# Nanobody substitutions against the ribonuclease P protein component

The target, the ribonuclease P protein component from an unclassified Achromatium: MDTQKQLKFPKTARLRSKSEYQAVFSFSCKVVSHILIVFAKPNTHDSARLGLAISRRCSKLAVERNRIKRVLRQAFRLIRYQLPKLDLVVVCKPVASQVTNSVLSDAFLTQITKVCRRSCAELS

The starting nanobody, numbered sequentially along its chain: QVQLVESGGGLVQPGGSLRLSCAASGSDVRYNISGWYRQAPGKQRELVAHIAFVFGANYADSVKGRFTISRDNAKNTVYLQMNSLKPEDTAVYYCNEGTRAYYYGGGYRYVASSSWGQGTQVTVSS

This is the structural model for those sequences.
């Protein structure tokens, strides 16, 4: 069987509970842009994990919130295995619903790179 | 399945230059983790250079300033430009797609895949 390696976003790389999200927000390590905010907290798991906080503040339209989620998950799959062991939460600003998929993806990847280099995202 | 094909090795005099190529299929070099390793006779395989999307390029101390890792996204190929070659650089050179690259505990870490090709021989002799 000839199977190509695929990038995946498994359940173990997702934040799932309210308490996990709150722990990341309370850690107060973040980077901010006009499109989105990325929060980070070092974790003790085997990989980086992603949580999406894409609320009605970002867009009242469910289709737009779902588009944003899909774009961010796809972008995360591309680079997740080179990330430090961080719990990451993305909060989108209203501008996110007004930009193209490529602009949104680029904004996310840029902010991920920045937050990974913050001293608050490092453990000794 | 990811396949990596190394090429560009050869015999060169000290002070010379070579460019190694690693043609990839089944993965996208823009976003992946790519590394060059080398193994001299009787020695363990060592990381020479790697390039990743998030943290960029990193080099072993023994090659800094002489070697440059780069990629060409259109050709899906990773290069190692080797300048000012020394006899100590004599080795078989392997490219590898890493399974992880990350920054942890004040250091950058790179985890190679378990699959290795045949490599390309670089011989530096007068």
């Amino acid at each position: 069987m000839d199977t190509q390696k695929q990038l995946k976003f498994p359940k173990t790389a997702r934040l799932r509970s309210k308490s996990e999200y709150q722990a990341v927000f309370s850690f107060s390590c973040k980077v901010v842009s006009h499109i989105l905010i990325v929060f980070a907290k070092p974790n003790t798991h085997d990989s980086a994990r992603l949580g999406l906080a894409i609320s009605r503040r970002c867009s009242k339209l469910a289709v737009e919130r779902n588009r944003i989620k899909r774009v961010l998950r796809q972008a995360f799959r591309l680079i997740r295995y080179q990330l430090p062991k961080l719990d990451l939460v993305v909060v989108c600003k209203p501008v996110a619903s007004q930009v193209t998929n490529s602009v949104l993806s680029d904004a996310f990847l840029t902010q991920i790179t920045k937050v990974c280099r913050r001293s608050c995202a490092e453990l000794s | 399945q990811v396949q990596l094909v190394e090429s560009g090795g050869g015999l060169v005099q000290p002070g010379g230059s070579l460019r190694l190529s690693c043609a990839a299929s089944g993965s996208d070099v823009r976003y992946n983790i790519s590394g060059w390793y080398r193994q001299a006779p009787g020695k363990q395989r060592e990381l020479v250079a790697h390039i990743a999307f998030v943290f960029g390029a990193n080099y072993a101390d023994s090659v800094k300033g002489r070697f440059t890792i780069s990629r060409d996204n259109a050709k899906n190929t990773v290069y190692l430009q080797m300048n000012s070659l020394k006899p100590e650089d004599t080795a078989v050179y392997y490219c590898n797609e890493g399974t992880r690259a990350y920054y942890y505990g004040g250091g950058y870490r790179y985890v190679a895949s378990s699959s290795w090709g045949q490599g390309t021989q670089v011989t530096v002799s007068s």

All structures and outcomes here are computed predictions, not laboratory measurements.

## Round 1: T99W

In the binder's CDR3, T99 only grazes target Y81. T99W yields a binder predicted to grip the target less firmly than the starting design, which remains the running best. W99 finds no lasting contact and the binder shifts, although its Y102 gains a hydrogen bond to the backbone of target Q82. The bulky indole may be hard to accommodate in the original orientation.

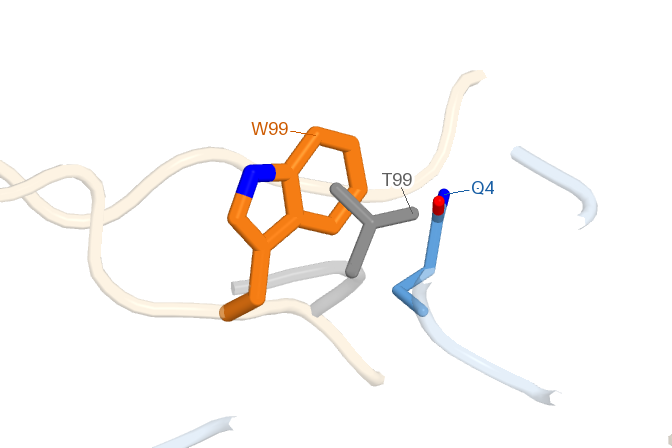
T99W near target Q4, with the old binder laid onto the new pose (old side chain gray, new one orange, target blue). Each close-up shows one of several predicted models, with close polar atoms joined by dashes; the text counts only contacts that most of the models share.

## Round 2: F55E

F55, in CDR2, rests against target P84 and C116. Within the binder, the F55E change sharply decreases predicted affinity. The model cannot place the variant reliably. A carboxylate is probably a poor substitute for a ring that covers nonpolar surface.

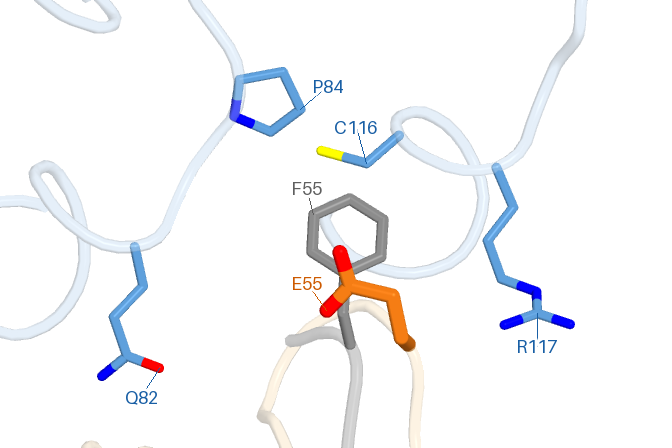
F55E with target Q82, P84, C116 and R117.

## Round 3: I33P, V54I, A101G

Binder I33 (CDR1) lies against target Y81 and Q82. V54 (CDR2) contacts target I79, Q82, L83 and C116, with backbone hydrogen bonds to Q82 and R117. A101 (CDR3) forms a main-chain hydrogen bond with the backbone of target Y81.

After these substitutions, the binder shows a large predicted loss in affinity relative to the running best. Its placement is uncertain. Proline could distort CDR1, isoleucine could crowd its site and glycine could loosen CDR3, but this round cannot separate them.

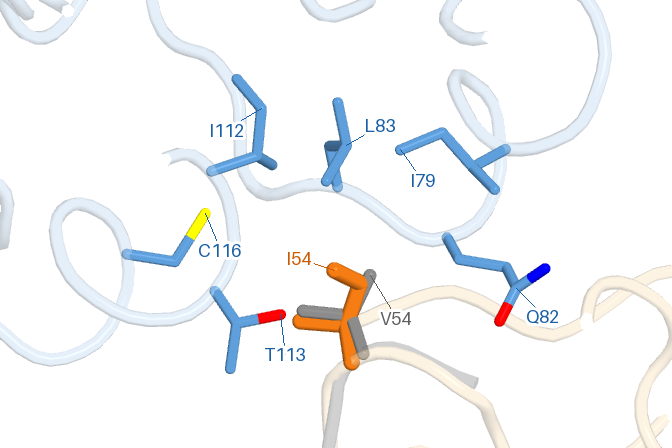
V54I with target I79, Q82, L83, I112, T113 and C116.

## Round 4: A101G

Here A101, the backbone partner of target Y81, changes alone. The predicted outcome of A101G is a loss of binding, milder than in round 3. The hydrogen bond survives and binder Y103 settles against target P84, so the contacts do not explain the loss. Glycine's flexibility may make the loop costlier to order.

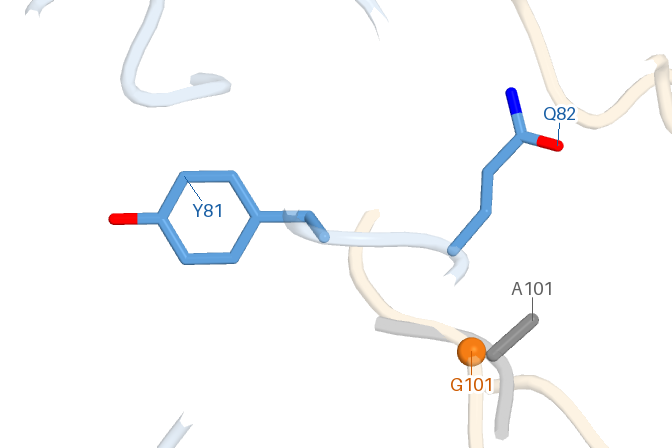
A101G with target Y81 and Q82.

## Round 5: Y102W

Y102, in CDR3, leans on L83 and P84 in a target loop. Y102W is likely a setback for predicted binding. W102 keeps no stable contact, which suggests that a larger ring cannot simply take tyrosine's place.

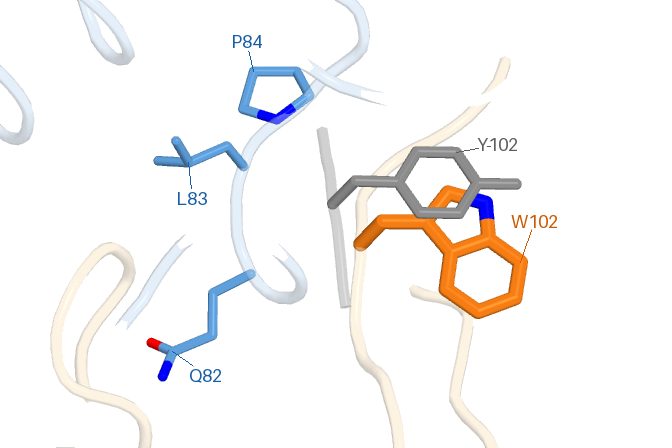
Y102W with target Q82, L83 and P84.

## Round 6: F55I, Y103N

Binder F55 covers target P84 and C116, while Y103 in CDR3 just brushes P84. Introducing F55I and Y103N is expected to lower binding. No dependable arrangement emerges. Isoleucine keeps position 55 hydrophobic but lacks a flat face; either that or the loss of the Y103 ring could be responsible.

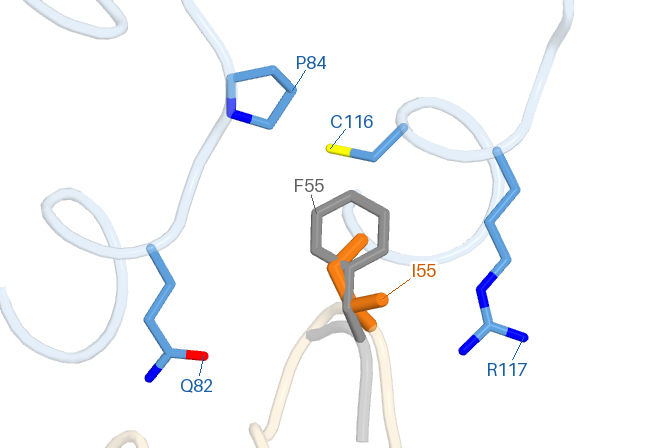
F55I with target Q82, P84, C116 and R117.

## Round 7: F55G

This substitution removes the binder side chain lying on target P84 and C116. F55G yields a binder predicted to grip far less firmly than the running best, and its position on the target is unresolved. With no charge introduced this time, the result suggests that losing the ring is costly in itself, although glycine may also loosen CDR2.

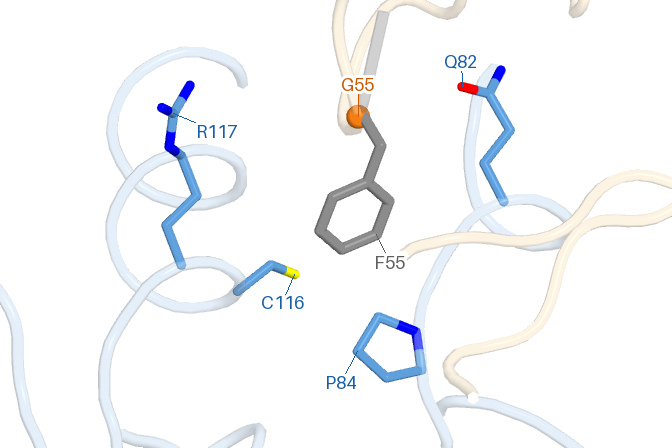
F55G with target Q82, P84, C116 and R117.

## Round 8: Y31D, F53W

Binder Y31 (CDR1) touches target L78, and F53 (CDR2) sits on the helical target residues I79 and L109. Both make backbone hydrogen bonds to target Q82. Together, Y31D and F53W greatly decrease the binder's predicted affinity. The model finds no convincing way to dock it. A charge beside leucine or excess bulk at position 53 could each be at fault.

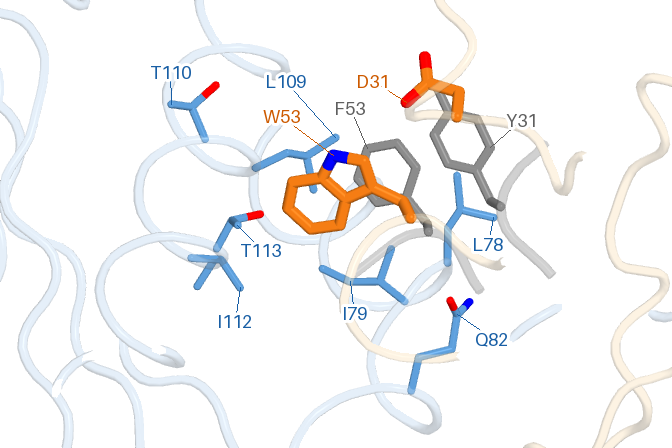
F53W and Y31D with target L78, I79, Q82, L109 and T113.

## Round 9: F55I, Y102R

Both binder rings contact target P84, with F55 also reaching C116 and Y102 reaching L83. After F55I and Y102R, predicted affinity falls far below that of the running best. The complex is too uncertain to assign contacts. Removing both rings plausibly leaves P84 poorly covered, though neither substitution is tested alone.

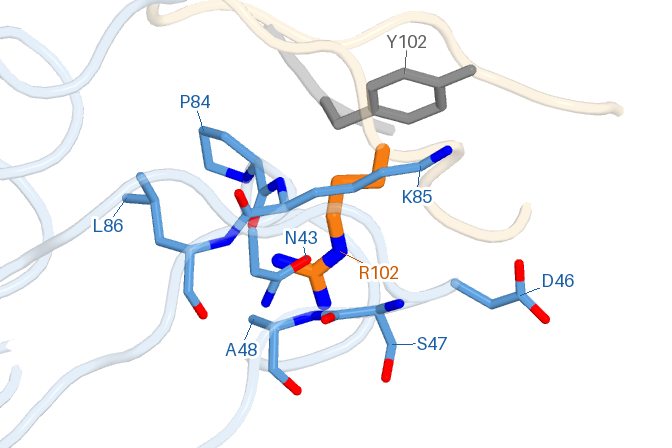
Y102R near target D46, P84, K85 and L86, with the variant laid onto the earlier design's pose.

## Round 10: G26S, F53Y, Y102S

Binder G26 (CDR1) has no regular target partner. F53 meets target I79 and L109, and Y102 meets L83 and P84. The computed outcome of the three substitutions is a loss of binding, with no trustworthy pose. A hydroxyl at 53 may be unwelcome on nonpolar surface, and serine at 102 offers little packing, but their effects are confounded.

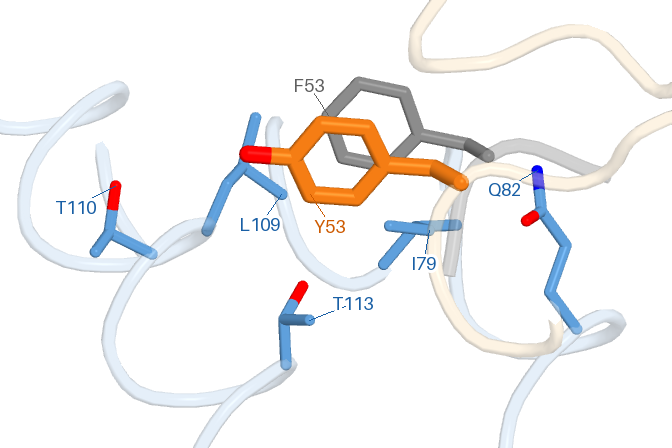
F53Y with target I79, Q82, L109, T110 and T113.

## Round 11: F53N

Now F53, the binder's contact with target I79 and L109, changes by itself. F53N is likely a major setback for predicted affinity. The binder no longer docks with any certainty. A small polar amide presumably cannot replace hydrophobic contact with these aliphatic side chains.

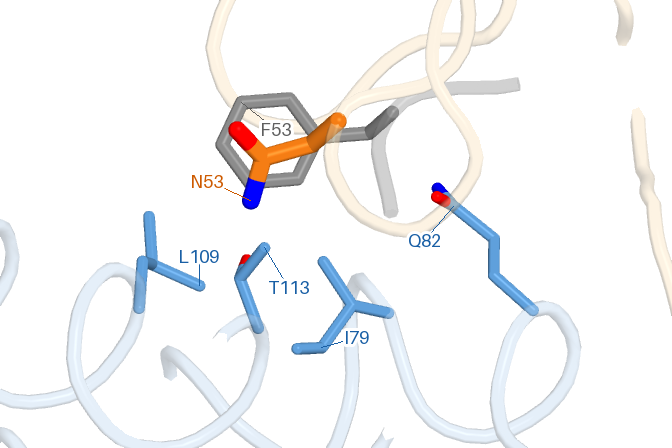
F53N with target I79, Q82, L109 and T113.

## Round 12: R100N, A101G, Y103Q

In CDR3, R100 hydrogen-bonds to the backbone of target D46, A101 pairs with the backbone of Y81, and Y103 skims P84. Introducing R100N, A101G and Y103Q is predicted to lower binding. The resulting pose is unreliable. A101G is unfavorable alone, so this says little about the other two.

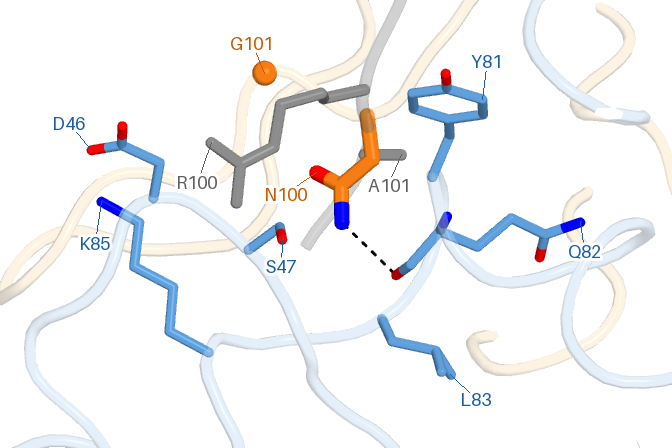
R100N and A101G with target D46, S47, Y81, Q82, L83 and K85.

## Round 13: Y102N

Binder Y102, which lies over target L83 and P84, becomes a small amide. Y102N yields a binder expected to hold the target less firmly than the running best, still the starting design. N102 has no persistent contact, and the binder moves. Since tryptophan also loses contact here, tyrosine's particular size and shape seem to suit the starting pose.

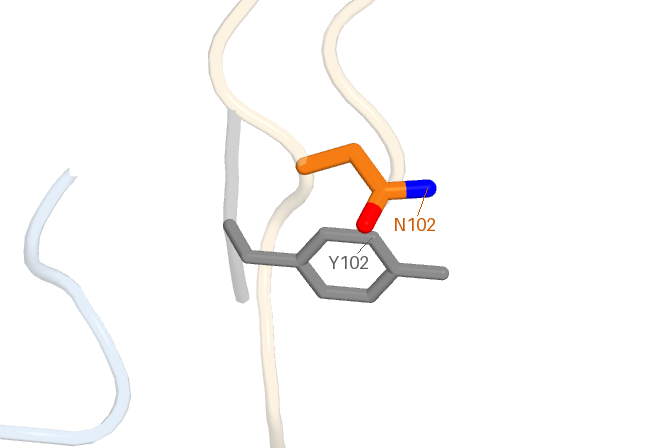
Y102N, with the old binder laid onto the new pose and no target residue close enough to draw.

## Round 14: N32R, F53L, G98A

Binder N32 (CDR1) barely reaches target Q82, and G98 (CDR3) has no consistent contact. F53 lies on target I79 and L109 and makes a backbone hydrogen bond to Q82. Within the binder, N32R, F53L and G98A together increase predicted affinity, and this design becomes the running best.

The binder repositions. R32 rests on target Y81, which A98 lightly touches. L53 keeps L109 and the Q82 bond but leaves I79. Binder R30 gains a salt bridge with target D106, and I33 a backbone hydrogen bond to Y81, while V54 stops packing against Q82 and L83.

Leucine, unlike asparagine, remains hydrophobic, so position 53 may need nonpolar character more than a ring. No single substitution can be credited, however.

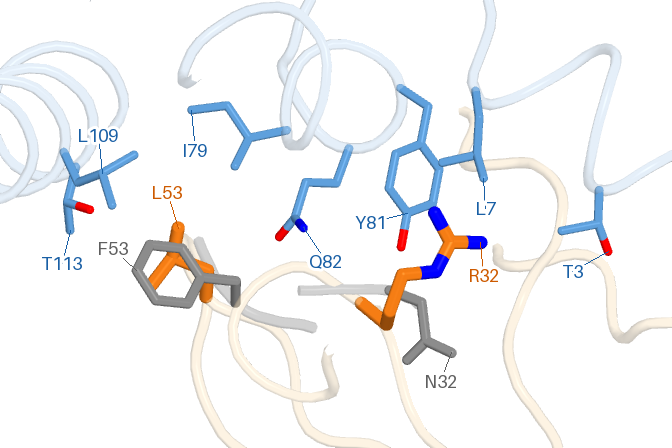
F53L and N32R with target I79, Y81, Q82, L109 and T113.

## Round 15: D28N, Y108H

In the new running best, D28 (CDR1) makes no sustained contact. Y108 (CDR3) lies against target Q82 and hydrogen-bonds to the backbones of Q82 and L83. After D28N and Y108H, the binder shows a predicted gain in affinity, and both are carried forward.

Neither new residue engages the target steadily. Instead, binder Y103 hydrogen-bonds to the Q82 backbone, A101 packs against Q82, and F55 meets target R117. Y103 may be taking over a site vacated by Y108, although removing the charge at 28 could also contribute.

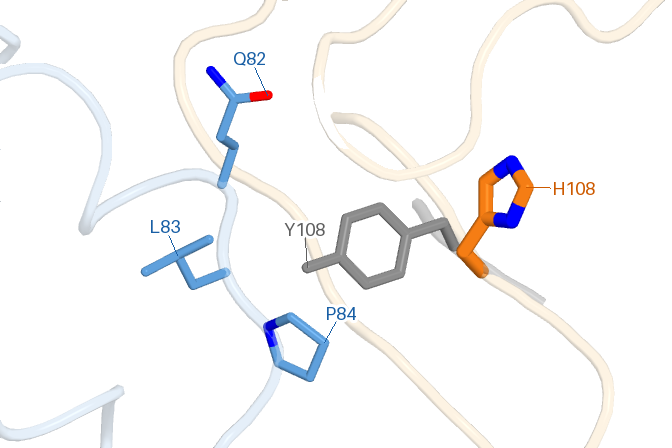
Y108H with target Q82, L83 and P84.

## Round 16: Y110P

Y110, in CDR3, has no stable contact with the target. The predicted outcome of Y110P is a gain in binding over the running best, and it is kept.

P110 also stays off the target. Binder V54 regains target L83, R100 packs against Y81, and A101 forms its backbone bond with Y81. Meanwhile, binder Y31 loses target L109, R32 leaves Y81, and I33 loses its bond to Y81. Proline probably acts indirectly, restricting CDR3 to a shape that fits.

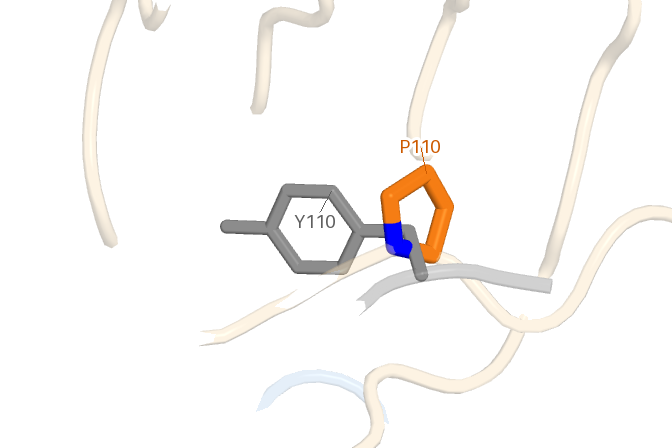
Y110P, with no target residue close enough to draw.

## The overall best design

The best design carries D28N, N32R, F53L, G98A, Y108H and Y110P: QVQLVESGGGLVQPGGSLRLSCAASGSNVRYRISGWYRQAPGKQRELVAHIALVFGANYADSVKGRFTISRDNAKNTVYLQMNSLKPEDTAVYYCNEATRAYYYGGGHRPVASSSWGQGTQVTVSS

It is predicted to bind far better than the start, and its interface is modelled with confidence.

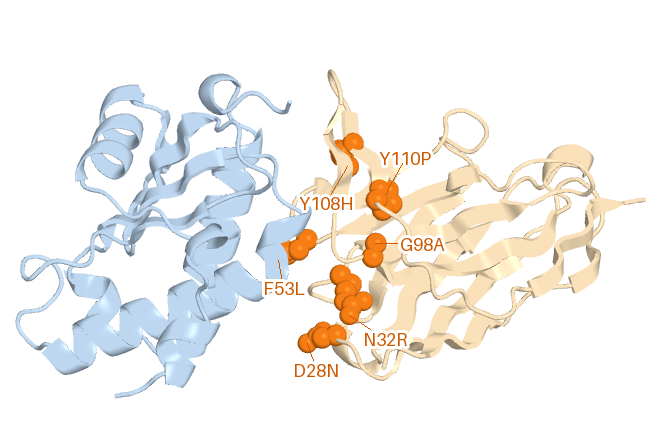
The final complex, with the target pale blue, the binder pale orange and side chains that differ from the start as orange spheres.

## What this target wants from a binder

The predictions favor a binder centered on target Y81 and Q82 and the adjoining L83–P84 loop. Binder Y31 and Y103 supply aromatic packing, the first on L78 and I79 and the second on Q82, L83 and P84, and both take part in hydrogen bonds with Q82. Small A101 pairs with the Y81 backbone, beside R100 lying on Y81.

Aliphatic side chains complete the patch: binder I33 on target Q82, L53 on L109 and V54 on L83. A positive charge at binder position 30 complements target D106. Away from direct contact, proline is favored at 110.

The predictions disfavor a small polar residue at binder position 53, tryptophan at 99 and glycine at 101. They also argue for keeping F55 and Y102, with the caveat that both were varied only in the starting design and neither is among the final design's main contacts.